# Interface mutations in a minibinder against a Helicobacter STAS domain-containing protein

The target is a STAS domain-containing protein from Helicobacter.

Target sequence: MKLQKINENTFNLRGKLKDMSDYSELKSLLEKKRKRGELEVIFNIPNAKEINLYILGYWLKLAKKNNFNFIIYIENSYLYNNFLKLGLHKFLKVINGSME

Starting binder sequence: MSAFEIVKKEVEKTAGGPDKIRENLSVEYLEGVLEVAEKVLENETDEKQKEKTKNYIKFLKKQIKIKKAQ

Computed backbone of the complex, before any changes:
């Protein structure tokens, strides 16, 4: 995974999101934001067809326990449909497509 | 495939088999999966799938407890 900052609250998550190192990068970013009270985060996922359940669990935990508001753009329709099938859209704002 | 089955299959694939879950998956990974599984349970409406999901949550909690004791 390559984490690319677009602006202060918006990030591209490029490539595959399968490894524990991908979680470690996201954790480092989001811990800093949590400590600063910067709870509005937008992720754009242009390539990934799968995502590690661990990353999903971390986002869900932050949304519930730390009042994070995530917006997640998913370009791959298979991954988007899996988010819906898991019911994640009830806890995270998920959009099929790219950011404008 | 049900939401429970998606979670179960992904966990087993990541571990390299259902018998490898405790050995090959970290406590941190298992705690993340538990968060997903709890949301799956909250969202599930079918009673058989709820029961399967509840049992899997108990299984994951047991693995976490064992690993923390090591």

Nothing here has been tested experimentally; all structures and effects on binding are computed predictions.

## Helix 3 and the target surface around Tyr54

The first mutant has glutamine in place of binder Tyr29, which rests against target Tyr54, and lysine in place of Glu42, which grazes target Phe91. Its predicted effect is to improve binding, and it becomes the parent sequence for further mutation. Gln29 reaches target Met20 as well as Tyr54, while binder Val7 and Glu28 gain contacts with target Leu53 and Tyr23, respectively. Lys42 stays peripheral, although the two mutations cannot be separated here.

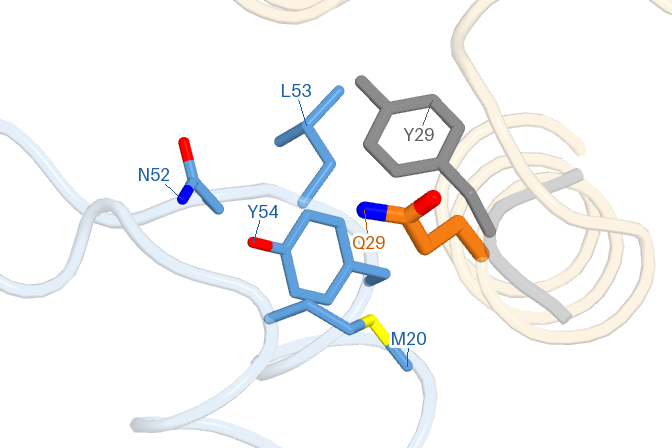
Glutamine (orange) in place of binder Tyr29 (gray), with target Met20, Asn52, Leu53 and Tyr54 in blue. The close-ups each come from a single predicted structure, whose polar contacts are dashed; only those that persist from model to model count as bonds in the text.

The binder next receives tyrosine in place of both Glu28 and Gln29. Glu28 hydrogen-bonds to target Tyr23 and forms a salt bridge with Lys27, and Gln29 lies against target Met20 and Tyr54. The modelled grip loosens, so the parent sequence stands. Both tyrosines settle on target Tyr54, which probably compensates poorly for the lost polar and Met20 contacts.

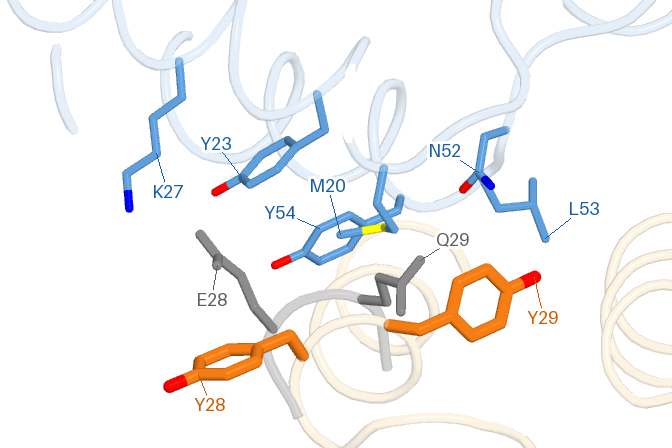
Tyrosines in place of binder Glu28 and Gln29, with target Met20, Tyr23, Lys27 and Tyr54.

Alanine in place of Glu28, the partner of target Tyr23 and Lys27, is combined with lysine in place of Val36, which sits on target Leu53 and Leu56. This pair appears to leave predicted affinity far lower, and it is dropped. No reliable bound structure emerges. Losing a salt bridge and pushing a charge against two leucines are both plausible causes.

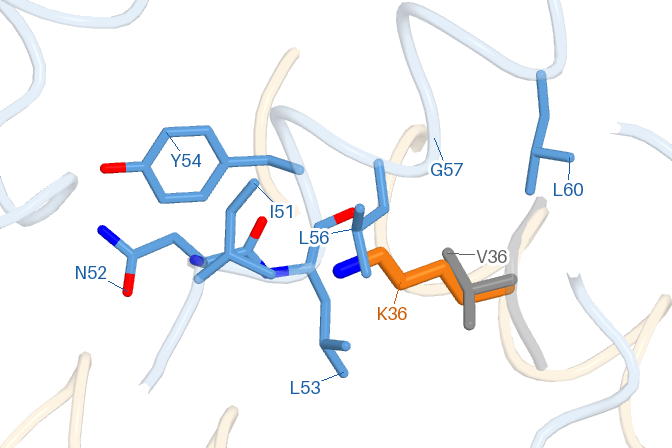
Lysine in place of binder Val36, overlaid on the parent pose, with target Leu53, Leu56, Gly57 and Leu60.

A single mutation puts isoleucine in place of Val36, beside the same target leucines. The computed effect is to reduce binding sharply, so valine stays. The binder's position is again uncertain. That one extra methylene group costs so much suggests a tightly fitted site where hydrophobicity alone is insufficient.

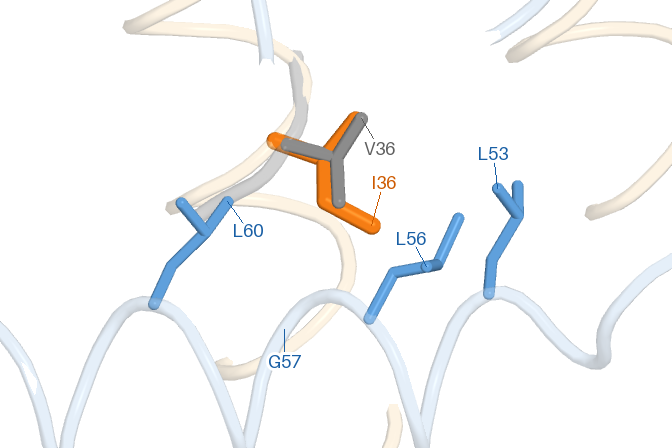
Isoleucine in place of binder Val36, with target Leu53, Leu56, Gly57 and Leu60.

## Helices 1 and 3 around target Leu53

The binder is altered with asparagine in place of Glu10, a helix 1 residue that touches target Leu53 and lies near the like-charged Glu50. Its predicted grip tightens greatly, and this mutant becomes the parent sequence. Asn10 keeps the Leu53 contact and hydrogen-bonds to the target backbone at Ile51 and Leu53. The neutral amide probably relieves charge repulsion while supplying a hydrogen-bond donor that glutamate lacks.

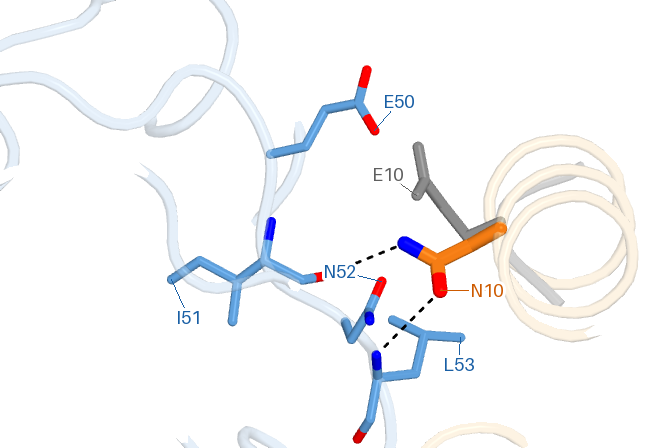
Asparagine in place of binder Glu10, with target Glu50, Ile51, Asn52 and Leu53.

Phenylalanine in place of Met1, whose backbone hydrogen-bonds to target Lys85, accompanies proline in place of Gly32, which skims target Leu53, Tyr54 and Gly57. Computed affinity comes out much lower, and neither is kept. Pro32 meets target Tyr54 and Gly57, but the Lys85 bond disappears, as does the bond from binder Asn10 to target Leu53. Proline may distort helix 3, though its share of the loss is unresolved.

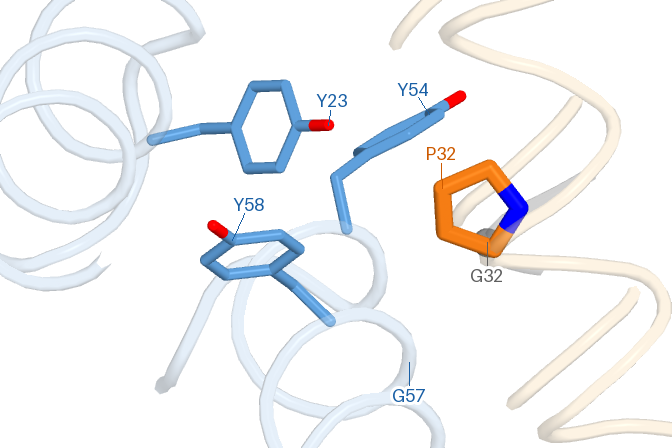
Proline in place of binder Gly32, with target Tyr23, Tyr54, Gly57 and Tyr58.

Another mutant has glycine in place of both Thr14 and Glu28. Thr14 hydrogen-bonds to target Asn52 and touches Tyr54, while Glu28 engages target Tyr23 and Lys27. The predicted result is a large reduction in binding, leaving the parent sequence unchanged. Both glycines make only glancing contact. Lost polar interactions and more flexible helices could each contribute.

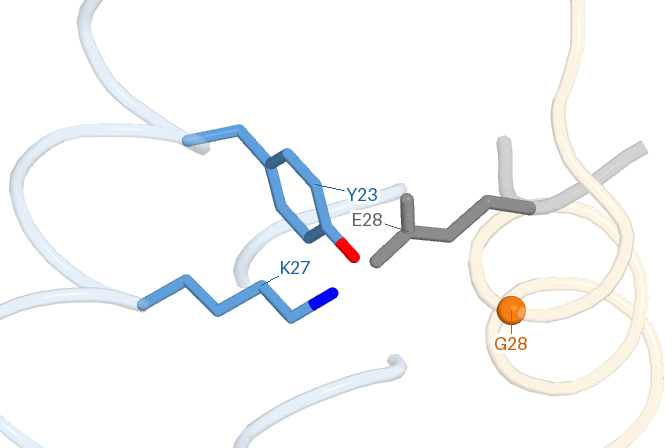
Glycine in place of binder Glu28, with target Tyr23 and Lys27.

The binder now takes only tyrosine in place of Gln29, the neighbour of target Met20 and Tyr54. Its modelled hold weakens greatly, so glutamine is retained. Tyr29 touches the same residues, but binder Thr14 loses target Asn52 and Tyr54, and binder Val36 loses target Leu53. The bulkier ring seems to disturb the surrounding fit, which supports a role for Gln29 in the first mutant's gain.

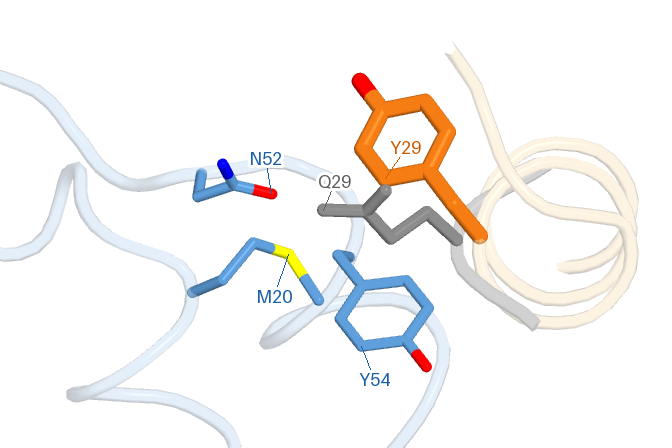
Tyrosine in place of binder Gln29, with target Met20, Asn52 and Tyr54.

## The middle and far end of helix 3

Isoleucine in place of Glu35, which covers target Gly57, is paired with glutamate in place of Val36, which contacts target Leu53 and Leu56. These mutations seem to leave expected affinity far lower, and both are discarded. The complex cannot be modelled with confidence. A carboxylate against leucines is a likely liability, consistent with the earlier sensitivity of position 36, but Ile35 may also matter.

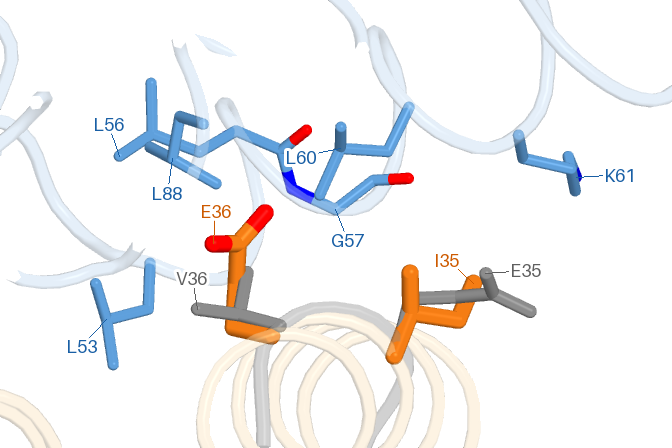
Isoleucine in place of binder Glu35 and glutamate in place of Val36, overlaid on the parent pose, with target Leu53, Leu56, Gly57 and Lys61.

Valine in place of Met1 comes with tyrosine in place of Asn43. Met1 bonds through its backbone to target Lys85, and Asn43 touches target Gly87 and hydrogen-bonds to Lys90. Their computed effect is to reduce binding, and the parent sequence stands. Val1 only brushes Lys85, while Tyr43 leans on target Lys90 and Phe91. The new packing apparently fails to repay the lost hydrogen bonds.

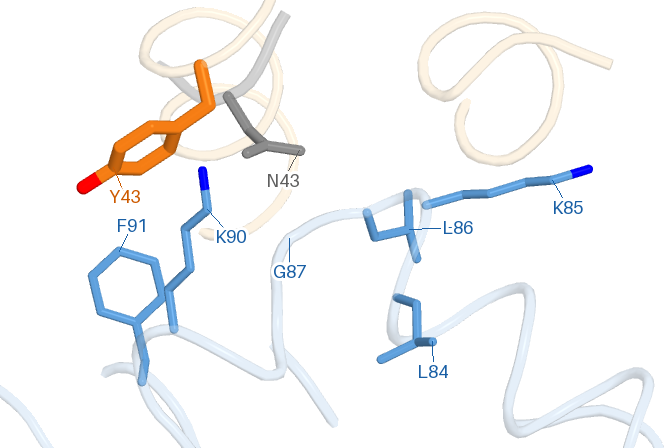
Tyrosine in place of binder Asn43, with target Gly87, Lys90 and Phe91.

The binder is given phenylalanine in place of Val33, which scarcely reaches target Leu53 and Tyr54, and arginine in place of Glu35, which lies over target Gly57. Its predicted grip becomes much tighter, and both mutations enter the parent sequence. Phe33 packs against Leu53 and Tyr54, plausibly filling space that valine leaves open. Arg35 adds contact with target Lys61 despite their like charges. This mutant alone cannot apportion the gain.

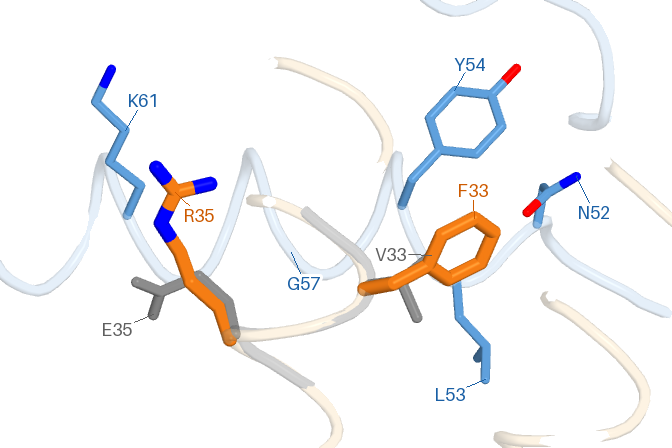
Phenylalanine in place of binder Val33 and arginine in place of Glu35, with target Leu53, Tyr54, Gly57 and Lys61.

## The binder's N-terminal region and the flanks of helix 3

Phenylalanine is placed in helix 1 instead of Val7, which touches target Leu53. This appears to leave computed affinity far lower, so valine remains. Phe7 finds no consistent partner, the binder shifts on the target, and binder Met1 loses its bond to target Lys85. The ring is probably too large for the original arrangement.

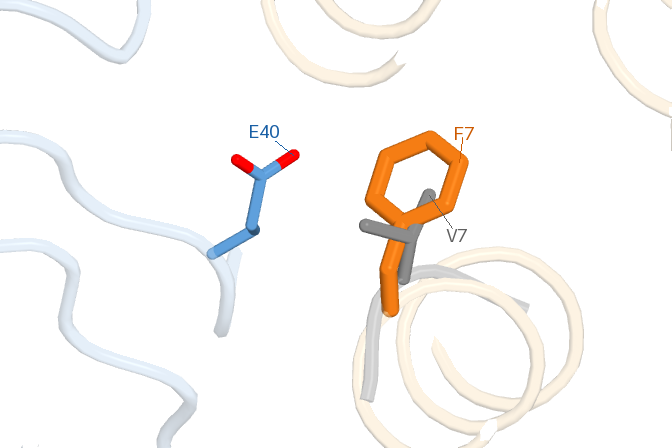
Phenylalanine in place of binder Val7, with the parent binder overlaid on the new pose and target Glu40 shown.

Alanine in place of Ser2, at the fringe of target Lys85, joins phenylalanine in place of Glu28, the partner of target Tyr23 and Lys27. The predicted effect is to reduce binding severely, and neither is adopted. There is no dependable pose to interpret. Phenylalanine cannot reproduce glutamate's polar interactions, which offers one explanation without excluding an effect of Ala2.

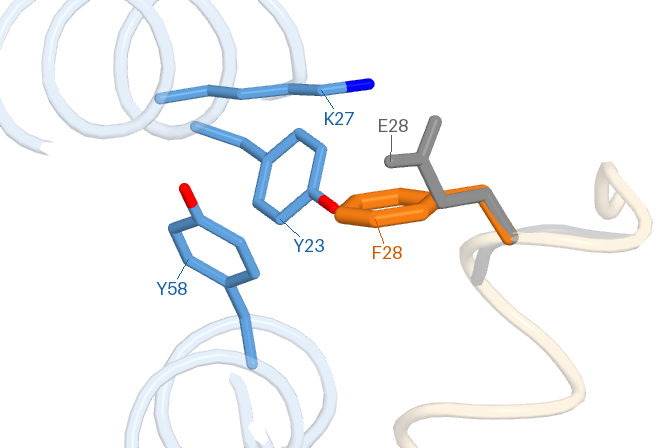
Phenylalanine in place of binder Glu28, overlaid on the parent pose, with target Tyr23, Lys27 and Tyr58.

The binder is altered with valine in place of Ile6, which contacts target Lys85 and Leu86, and glutamate in place of Arg35, which contacts target Gly57 and Lys61. Its modelled grip stays about as it was, and the parent sequence is kept. Val6 retains only Leu86, while Glu35 keeps both neighbours. The salt bridge from binder Lys13 to target Glu50 and the hydrogen bond from binder Glu28 to target Tyr23 vanish, so these losses may be minor or offset.

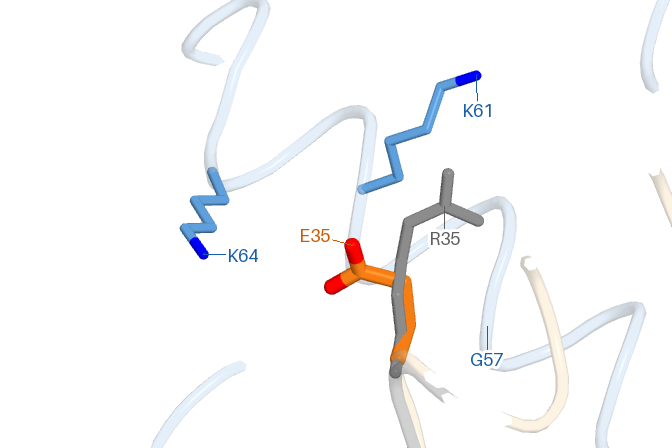
Glutamate in place of binder Arg35, with target Gly57, Lys61 and Lys64.

Tyrosine goes in place of both Gly32, which lightly touches target Leu53, Tyr54 and Gly57, and Arg35, which rests on target Gly57 and Lys61. Predicted affinity ends up lower, and the pair is set aside. Tyr32 hydrogen-bonds to target Tyr23 and spreads across Tyr54, Gly57, Tyr58 and Lys61, while Tyr35 meets target Leu60 and Lys61. However, binder Val36 loses target Leu56, suggesting that the added bulk compromises the central fit.

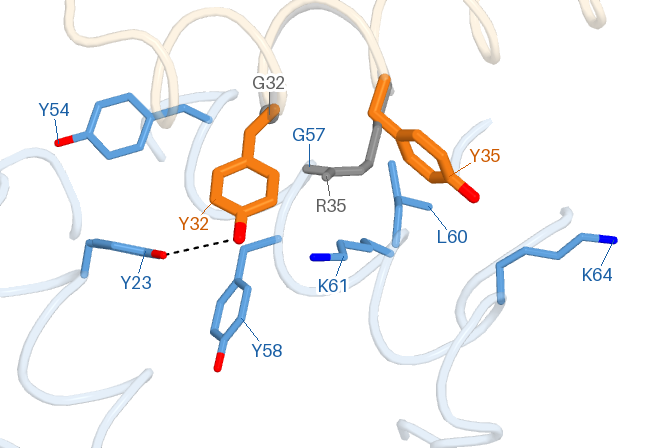
Tyrosines in place of binder Gly32 and Arg35, with target Tyr23, Tyr54, Gly57, Tyr58, Leu60 and Lys61.

Tyrosine in place of Lys42 changes a side chain that now lies against target Phe91. It does essentially nothing to computed binding, and lysine stays. Tyr42 keeps that contact, and binder Lys39 gains one with target Leu88. This edge of the interface seems to offer little reward for an aromatic ring.

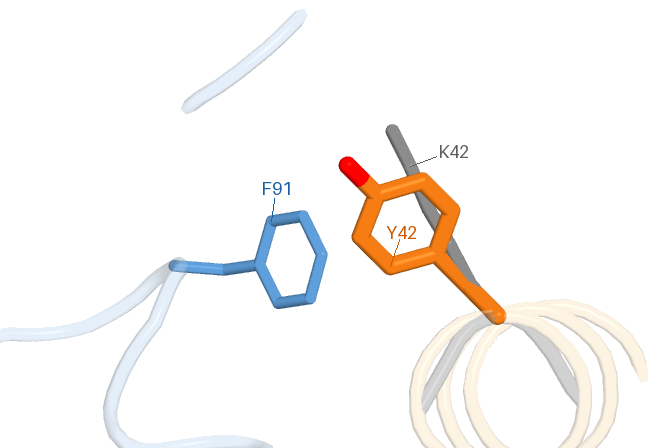
Tyrosine in place of binder Lys42, with target Phe91.

The binder receives aspartate in place of Ala3, which nestles against target Lys85 and Leu86. Its expected hold loosens drastically, so alanine is retained. No bound arrangement is predicted reliably. Despite the nearby lysine, a larger, charged side chain probably fits poorly against Leu86.

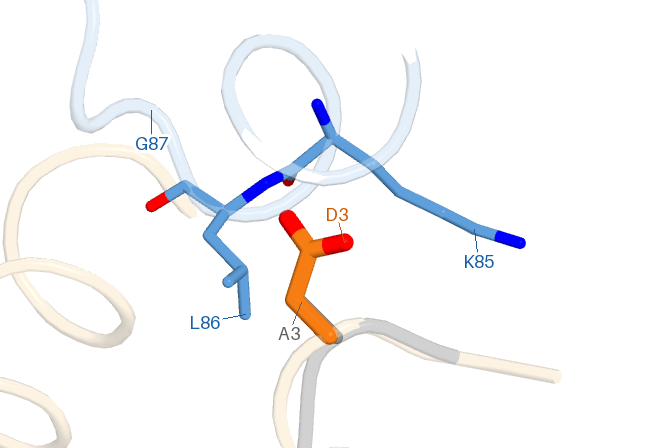
Aspartate in place of binder Ala3, overlaid on the parent pose, with target Lys85, Leu86 and Gly87.

Glutamate in place of Arg35, the neighbour of target Gly57 and Lys61, is also examined alone. It would seem to leave predicted affinity about where it was, and arginine stays. Glu35 preserves both contacts and removes the like-charge pairing, while binder Lys13 loses its salt bridge to target Glu50. Because this reversal changes so little, Phe33 probably accounts for the earlier joint gain.

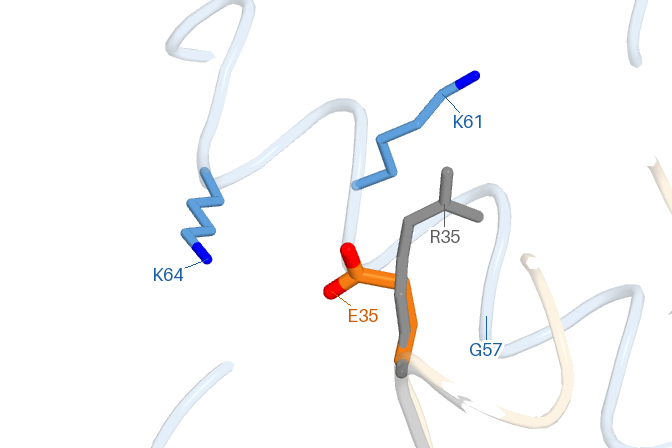
Glutamate in place of binder Arg35 as a single mutation, with target Gly57, Lys61 and Lys64.

## The interface as a whole

The best design carries Asn10, Gln29, Phe33, Arg35 and Lys42. It is predicted to bind far better than the starting binder, with a confidently modelled interface.

Final binder sequence: MSAFEIVKKNVEKTAGGPDKIRENLSVEQLEGFLRVAEKVLKNETDEKQKEKTKNYIKFLKKQIKIKKAQ

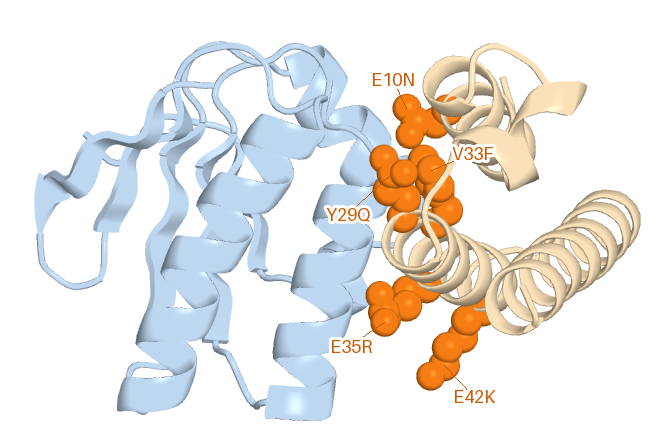
The final complex, with the target in pale blue, the binder in pale orange and side chains that differ from the start as orange spheres.

The predictions favor closely fitted hydrophobic packing around target Leu53, Tyr54 and Leu56, supplied by an aromatic ring at binder position 33 and compact valines at 7 and 36. Beside this patch, they favor neutral amides: binder Asn10 bonds to the target backbone near Glu50, and binder Gln29 fits against target Met20 and Tyr54. Target Leu86 is covered by the binder's nonpolar Ala3, Ile6 and Val40.

The predictions also support keeping binder Thr14, Glu28 and Asn43 as polar partners for target Asn52, Lys27 and Lys90, respectively, although each is changed only alongside another mutation. Binder positions 35 and 42 appear more permissive, accepting arginine or glutamate and lysine or tyrosine, respectively.

Disfavored in the binder are negative charge at 3 or 10, tyrosine at 29 and extra bulk at 7 or 36. Paired mutations also argue against charge at 36 and proline or tyrosine at 32. Added contact seems to help predicted binding only when the central packing is preserved.